# Substitutions in a nanobody directed at HypC

The target was the hydrogenase assembly protein HypC.

Target sequence: MCLGIPVKVVEIKGKQGIGDIGGVRREVDLRFLEDVKVGDYVILHAGFAIQKLNEEEAKETLSFLEKMNM

Starting nanobody, numbered sequentially along the chain: QVQLQESGGGLVQAGGSLRLSCAASGYLASIPIVAWYRQAPGKEREFVAAITDIGITNYADSVKGRFTISRDNAKNTVYLQMNSLKPEDTAVYYCAAAYYEDGELIEYWGQGTQVTVSS

Here is the predicted structure of the unmutated complex.
């Protein structure tokens, strides 16, 4: 588990994107990642997406946050 | 203001190693992201590796397992250890620092250091 915020990528324009967590939209800079697609989950830190999460990591993180009413 | 200066480039045989340094003139610990890029003749500049102020790293697929980025805030320096070098790694390597302030991207770039890998 990273200290950054996991968000789902919902829009991409070049190396800029929009991420979503719990309905809150956030700008995401994708310049440090390769091959990001809409629907991917990424770790956001300081406005930058730093790592992609695989589907299992994303589901585990989201399940944990849902149980904590986040 | 942050000024960045790369060093450690040079000529090396394929299979060899080099360690690049990126010295910062400002307080490196306050900079959330430092990254290395490279540009070979006739190609666009491409991402190599990034490291955050909290130690999270990422690498381009072409260098995973061969290159390691690290950060020493006490020395105000970021390193790129390059192992198992290939001729395809020949490029000018740049370090960059980046952060967002009031929604605007602020970037600082070094002048670059040449790495040449001979076969």
């Amino acid at each position: 588990m990273c200290l950054g915020i996991p968000v789902k990528v919902v829009e991409i324009k070049g190396k800029q994107g929009i991420g979503d967590i719990g309905g809150v939209r956030r700008e995401v800079d994708l310049r440090f990642l390769e091959d990001v697609k809409v629907g991917d989950y990424v770790i956001l830190h300081a406005g930058f997406a730093i790592q992609k999460l695989n589907e299992e990591e994303a589901k585990e993180t989201l399940s944990f946050l849902e149980k904590m009413n986040m | 203001q942050v000024q960045l200066q790369e060093s450690g480039g040079g000529l090396v045989q394929a299979g060899g190693s080099l360690r690049l340094s990126c010295a910062a003139s400002g307080y490196l610990a306050s900079i959330p992201i430092v990254a290395w890029y490279r540009q070979a003749p006739g190609k666009e500049r491409e991402f190599v590796a990034a490291i955050t102020d909290i130690g999270i790293t990422n690498y381009a697929d072409s260098v995973k397992g061969r290159f390691t980025i690290s950060r020493d805030n006490a020395k105000n320096t970021v390193y790129l250890q390059m192992n198992s070098l290939k001729p395809e790694d020949t490029a000018v390597y740049y370090c960059a620092a980046a952060y967002y302030e009031d929604g605007e991207l602020i970037e600082y770039w070094g002048q670059g250091t040449q790495v040449t890998v001979s076969s």

All structures and binding effects described here came from computational prediction, not laboratory measurement.

1. The first step, p.Pro32Phe, replaced a CDR1 proline that rested against target Ala46. It yielded a far looser predicted binder, and the starting design remained the running best. The variant could not be placed reliably on the target, perhaps because the ring was too bulky or the loop needed proline's rigidity.

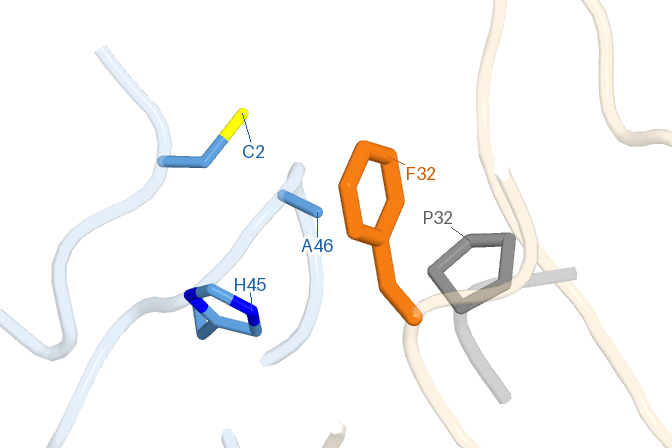
The site of p.Pro32Phe, with the old side chain gray, the new one orange, and target Cys2, His45 and Ala46 blue. Only one of the repeated predictions is pictured each time, with dashes for its possible hydrogen bonds; the text goes by what most predictions agree on, which may be fewer bonds.

2. This step paired p.Ile33Leu in CDR1 with p.Ala98Trp in CDR3. The isoleucine had touched target Phe32, Phe48 and Ile50, and the alanine only Phe48. With both, the binder was predicted to hold about as firmly, and neither was kept. Leucine preserved its predecessor's contacts and tryptophan added target Phe32, but binder Tyr100 traded target Asp29 for Ala46, possibly cancelling any gain.

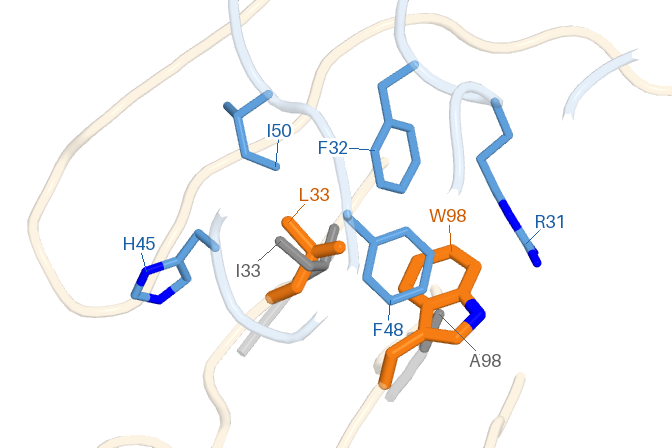
Substitutions p.Ile33Leu and p.Ala98Trp beside target Phe32, Phe48 and Ile50.

3. In CDR2, p.Asp53His replaced an aspartate hydrogen-bonded to target His45. Predicted binding stayed roughly put, so aspartate remained. Histidine kept the bond and also leaned against His45, while binder Ile33 lost target Ile50, apparently an even exchange.

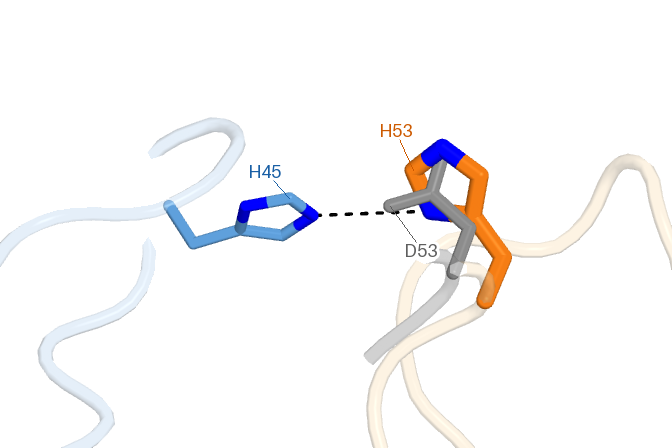
Substitution p.Asp53His beside target His45.

4. Substitution p.Pro32Leu returned to the CDR1 proline lying against target Ala46. For this binder, it hindered predicted binding and was dropped. As with phenylalanine, no trustworthy arrangement of the complex emerged, suggesting that larger hydrophobic side chains suited this position poorly.

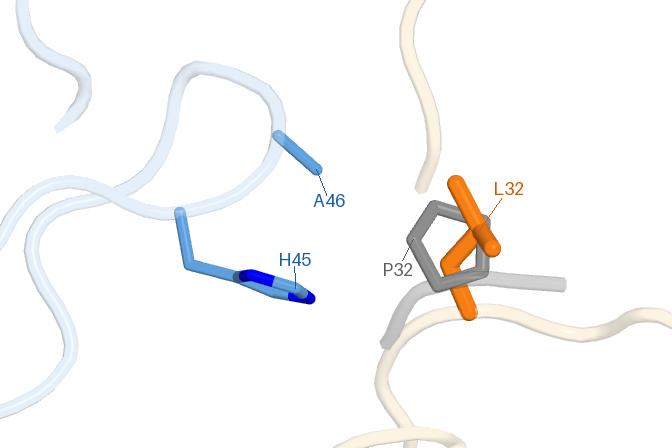
Substitution p.Pro32Leu near target His45 and Ala46.

5. Next, p.Asp53Ser shortened the CDR2 side chain that bonded to target His45. It yielded a predicted binder about equivalent to the running best and was not retained. Serine only grazed His45, so the hydrogen bond and the negative charge probably contributed little overall.

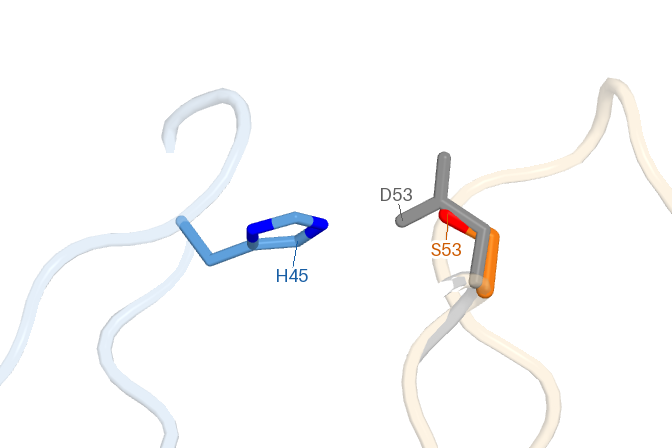
Substitution p.Asp53Ser with target His45.

6. Substitution p.Asn58Ser changed a CDR2 asparagine that hydrogen-bonded to the backbone of target Phe32 and touched target Ile50. With serine, the modelled binder held more firmly and became the running best. Serine bonded to the backbones of both residues, and binder Asp61 settled against target Glu34, although binder Ile33 lost target Ile50. The short hydroxyl side chain probably fitted closer to the target's main chain.

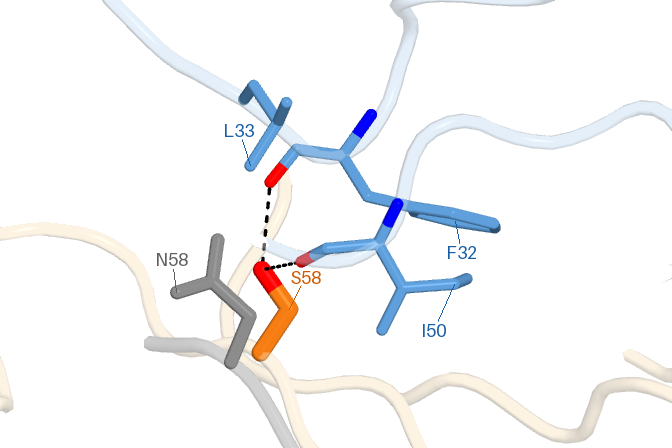
Substitution p.Asn58Ser alongside target Phe32, Leu33 and Ile50.

7. This step combined p.Thr57Leu and p.Ser58Tyr in CDR2. Threonine had made a backbone hydrogen bond to target Gln51, next to serine's bonds to target Phe32 and Ile50. Predicted binding went down, and both were discarded. Leucine found no stable partner, while tyrosine touched both of serine's partners but bonded only to Ile50. Binder Ala35 and Thr52 also lost contacts, suggesting that added bulk pried the surfaces apart.

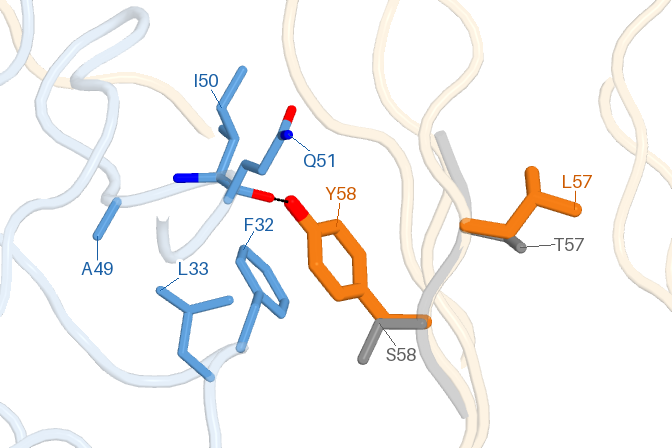
Substitutions p.Thr57Leu and p.Ser58Tyr near target Phe32, Ile50 and Gln51, with the earlier binder overlaid on the variant's pose.

8. Substitution p.Ile54Tyr altered a CDR2 residue lying against target Cys2 and His45. It was roughly binding-neutral in the prediction, and isoleucine stayed. Tyrosine touched only His45, where its broad ring may have compensated for the missing contact.

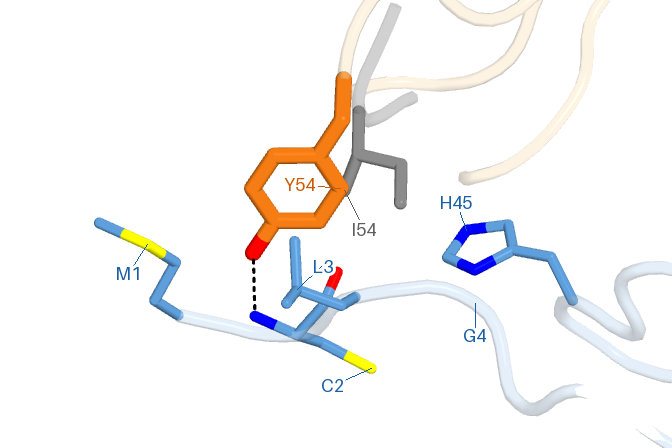
Substitution p.Ile54Tyr beside target Cys2, Leu3 and His45.

9. In CDR2, p.Ala50Tyr and p.Thr57Tyr replaced an alanine touching target Phe32 and the threonine bonded to target Gln51. Together they yielded a looser predicted binder and were dropped. Binder Tyr50 kept the Phe32 contact and added packing and a hydrogen bond to target Ile50's backbone, but Tyr57 made no lasting contact. Binder Ser58 lost both hydrogen bonds and Ile56 lost target Gln51, so either ring may have displaced this stretch.

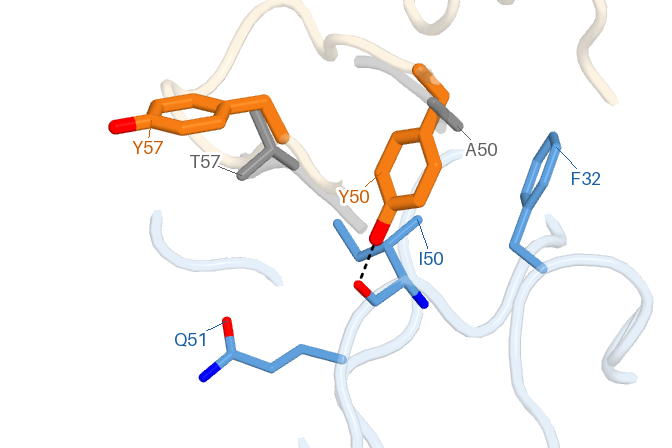
Substitutions p.Ala50Tyr and p.Thr57Tyr with target Phe32, Ile50 and Gln51.

10. This step joined p.Pro32Ala in CDR1 to p.Ala50Ile in CDR2, at residues touching target Ala46 and Phe32, respectively. With the pair, the binder was expected to hold less firmly, so neither advanced. The new alanine only brushed target His45 and Ala46. Isoleucine reached target Phe32 and Ile50, but binder Ala35 and Ser58 lost their links to Phe32. A slacker loop, crowding or both could have been responsible.

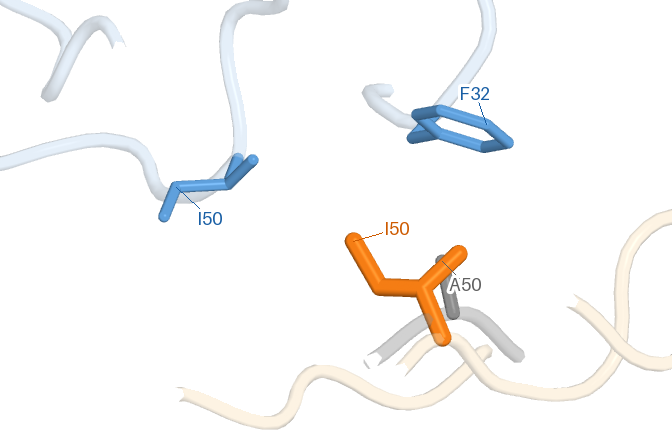
Substitution p.Ala50Ile beside target Phe32 and Ile50.

11. Substitutions p.Thr52His and p.Asp53Asn changed CDR2 neighbours, the first touching target His45 and Ile50, the second bonded to His45. Computed binding fell, and the pair was set aside. Histidine retained only Ile50, and asparagine scarcely reached His45. Binder residues 56 to 58 lost links to target Gln51 and Ile50, suggesting a disturbance that spread along the loop.

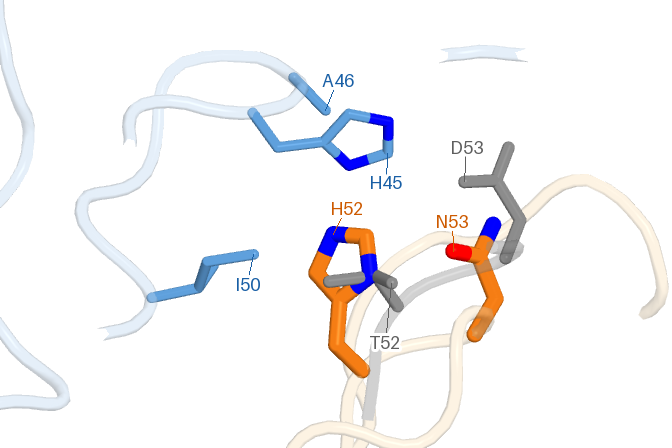
Substitutions p.Thr52His and p.Asp53Asn near target His45, Ala46 and Ile50.

12. Substitution p.Ile33Trp enlarged the CDR1 residue nestled against target Phe32 and Phe48. It severely hindered predicted binding and was rejected. No dependable pose emerged. Leucine had been tolerated here as part of a pair, so tryptophan probably exceeded the available space.

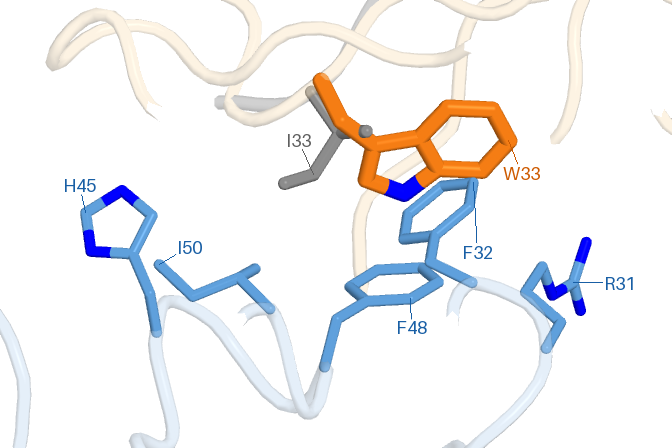
Substitution p.Ile33Trp among target Phe32, Phe48 and Ile50.

13. Also in CDR1, p.Ala35Lys replaced an alanine whose methyl group met target Phe32. It yielded a far looser predicted binder and was not kept. The complex could not be modelled with confidence, plausibly because a long, charged side chain is costly to bury in a snug hydrophobic site.

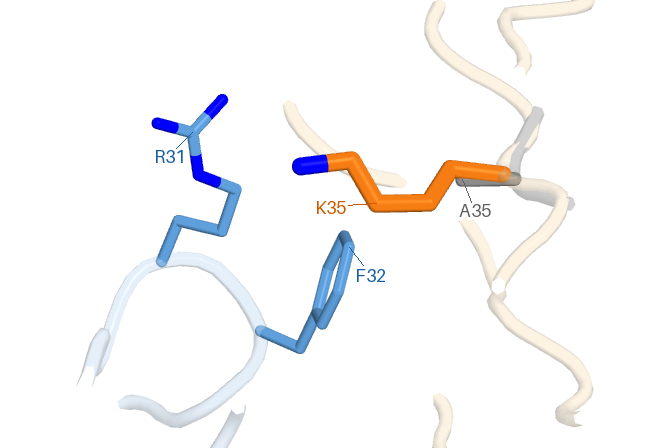
Substitution p.Ala35Lys near target Arg31 and Phe32, with the variant overlaid on the earlier design's pose.

14. Substitution p.Ile56Leu reshaped a CDR2 side chain that lay against target Ile50 and Gln51. With leucine, the binder was predicted to hold more firmly, and it became the running best, retaining Ser58. Leucine contacted target Cys2 instead. The two side chains are isomers, so the benefit probably came from shape, with leucine branching farther from the backbone.

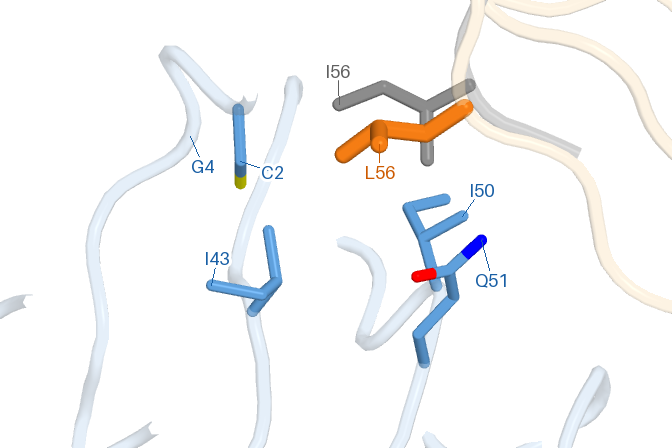
Substitution p.Ile56Leu with target Cys2, Ile50 and Gln51.

15. In CDR3, p.Leu105Trp replaced a leucine resting on target Phe48. Predicted binding went down sharply, and leucine stayed. The binder adopted a different pose, with tryptophan against target Pro6, Thr61 and Phe64 and hydrogen-bonded to Thr61. The large ring may have been incompatible with the original arrangement.

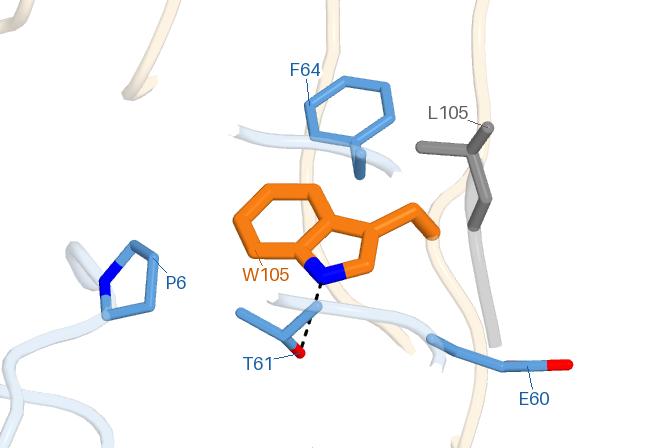
Substitution p.Leu105Trp near target Pro6, Thr61 and Phe64, with the earlier binder overlaid on the variant's pose.

16. Substitution p.Ser58Leu replaced the CDR2 serine, which in the running best touched target Ile50 and bonded to its backbone. For this binder, it hindered modelled binding and was dropped. Leucine still touched Ile50 but lacked a hydroxyl for the bond. Binder Leu56 lost target Cys2 and Thr57 lost target Gln51, consistent with a need for something small and polar here.

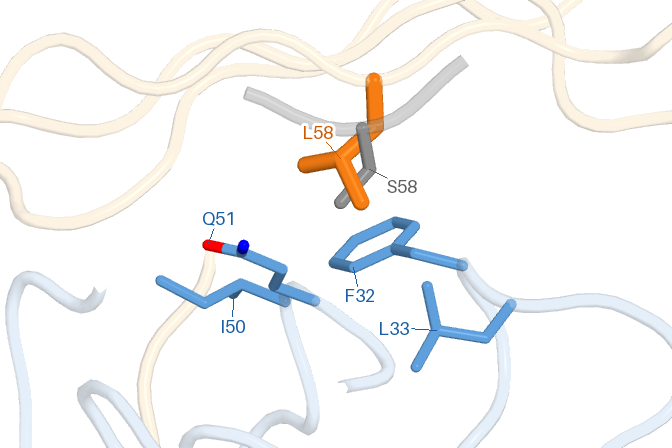
Substitution p.Ser58Leu alongside target Phe32, Ile50 and Gln51.

17. This step paired p.Thr57Ser in CDR2 with p.Ala98Leu in CDR3. Threonine had made the backbone bond to target Gln51, and alanine had touched target Phe48. The pair yielded a tighter predicted binder, and both joined the running best. Serine preserved the bond, while leucine spanned target Phe32 and Phe48, and binder Leu105 left Phe48. Fuller packing against the two rings was a plausible cause, though neither substitution was tested alone.

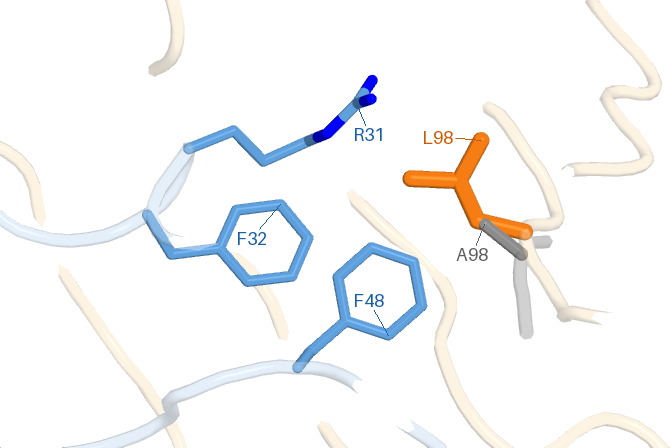
Substitution p.Ala98Leu beside target Arg31, Phe32 and Phe48.

18. Substitution p.Tyr100Ala trimmed a CDR3 tyrosine that hydrogen-bonded to target Asp29 and lay against Asp29, Gly47 and Phe48. With alanine, the modelled binder held far less firmly, so tyrosine stayed. Alanine merely skimmed target Ala46. The lost ring and hydroxyl probably explained the drop, although this step could not separate their roles.

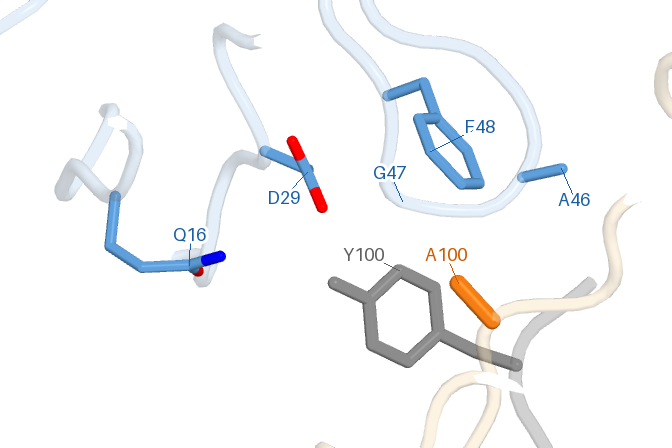
Substitution p.Tyr100Ala with target Asp29, Ala46, Gly47 and Phe48.

19. Substitution p.Ile54Lys put a charge where the CDR2 isoleucine now touched target Leu3 and His45. Predicted binding fell steeply, and lysine was rejected. It made only glancing contact with target Cys2 and His45. Since tyrosine had been tolerated, the position appeared to need an uncharged packing surface.

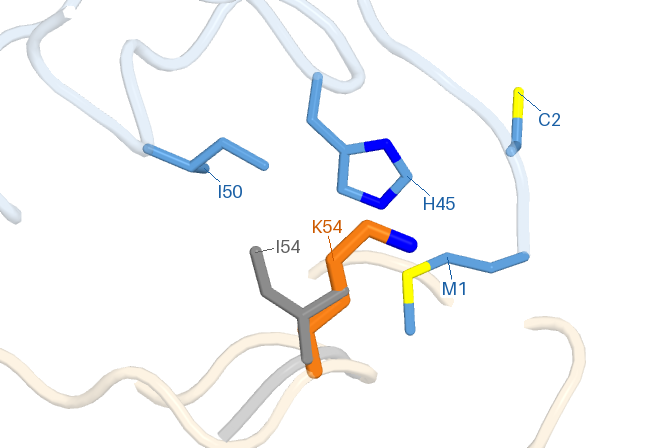
Substitution p.Ile54Lys near target Cys2 and His45, with the earlier binder overlaid on the variant's pose.

The best design overall came from step 17 and carried p.Ile56Leu, p.Thr57Ser, p.Asn58Ser and p.Ala98Leu. Its predicted binding ranked far above that of the start, and its interface was modelled with confidence.

Final sequence: QVQLQESGGGLVQAGGSLRLSCAASGYLASIPIVAWYRQAPGKEREFVAAITDIGLSSYADSVKGRFTISRDNAKNTVYLQMNSLKPEDTAVYYCAALYYEDGELIEYWGQGTQVTVSS

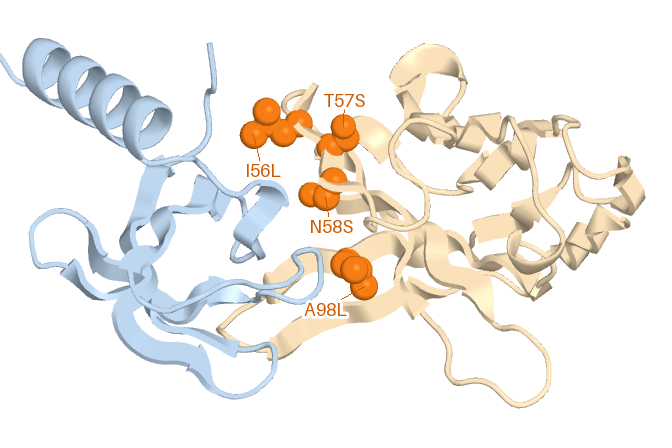
The whole final complex, with the target pale blue, the binder pale orange and side chains differing from the start as orange spheres.

The predictions favored a closely fitted hydrophobic surface over target Phe32 and Phe48. The binder supplied it with small alanines at 35 and 50, medium aliphatic side chains at 33 and 98, and framework Phe47. Around this core they favored binder Pro32 against target Ala46, and binder Tyr100 reaching target Asp29 and Phe48. A salt bridge from binder Glu107 to target Arg31 was present but never tested.

In the binder's CDR2, the predictions favored an uncharged packing residue at 54, leucine at 56, and small hydroxyl residues at 57 and 58, where hydrogen bonds involving the backbone reached target Gln51 and Ile50. Position 53 was permissive. They disfavored lysine at 35 or 54, tryptophan at 33 or 105, larger residues at 32 or 58, and alanine at 100. Added bulk at 50, 52 or 57 also accompanied weaker predicted binding, though it was only tried in paired substitutions.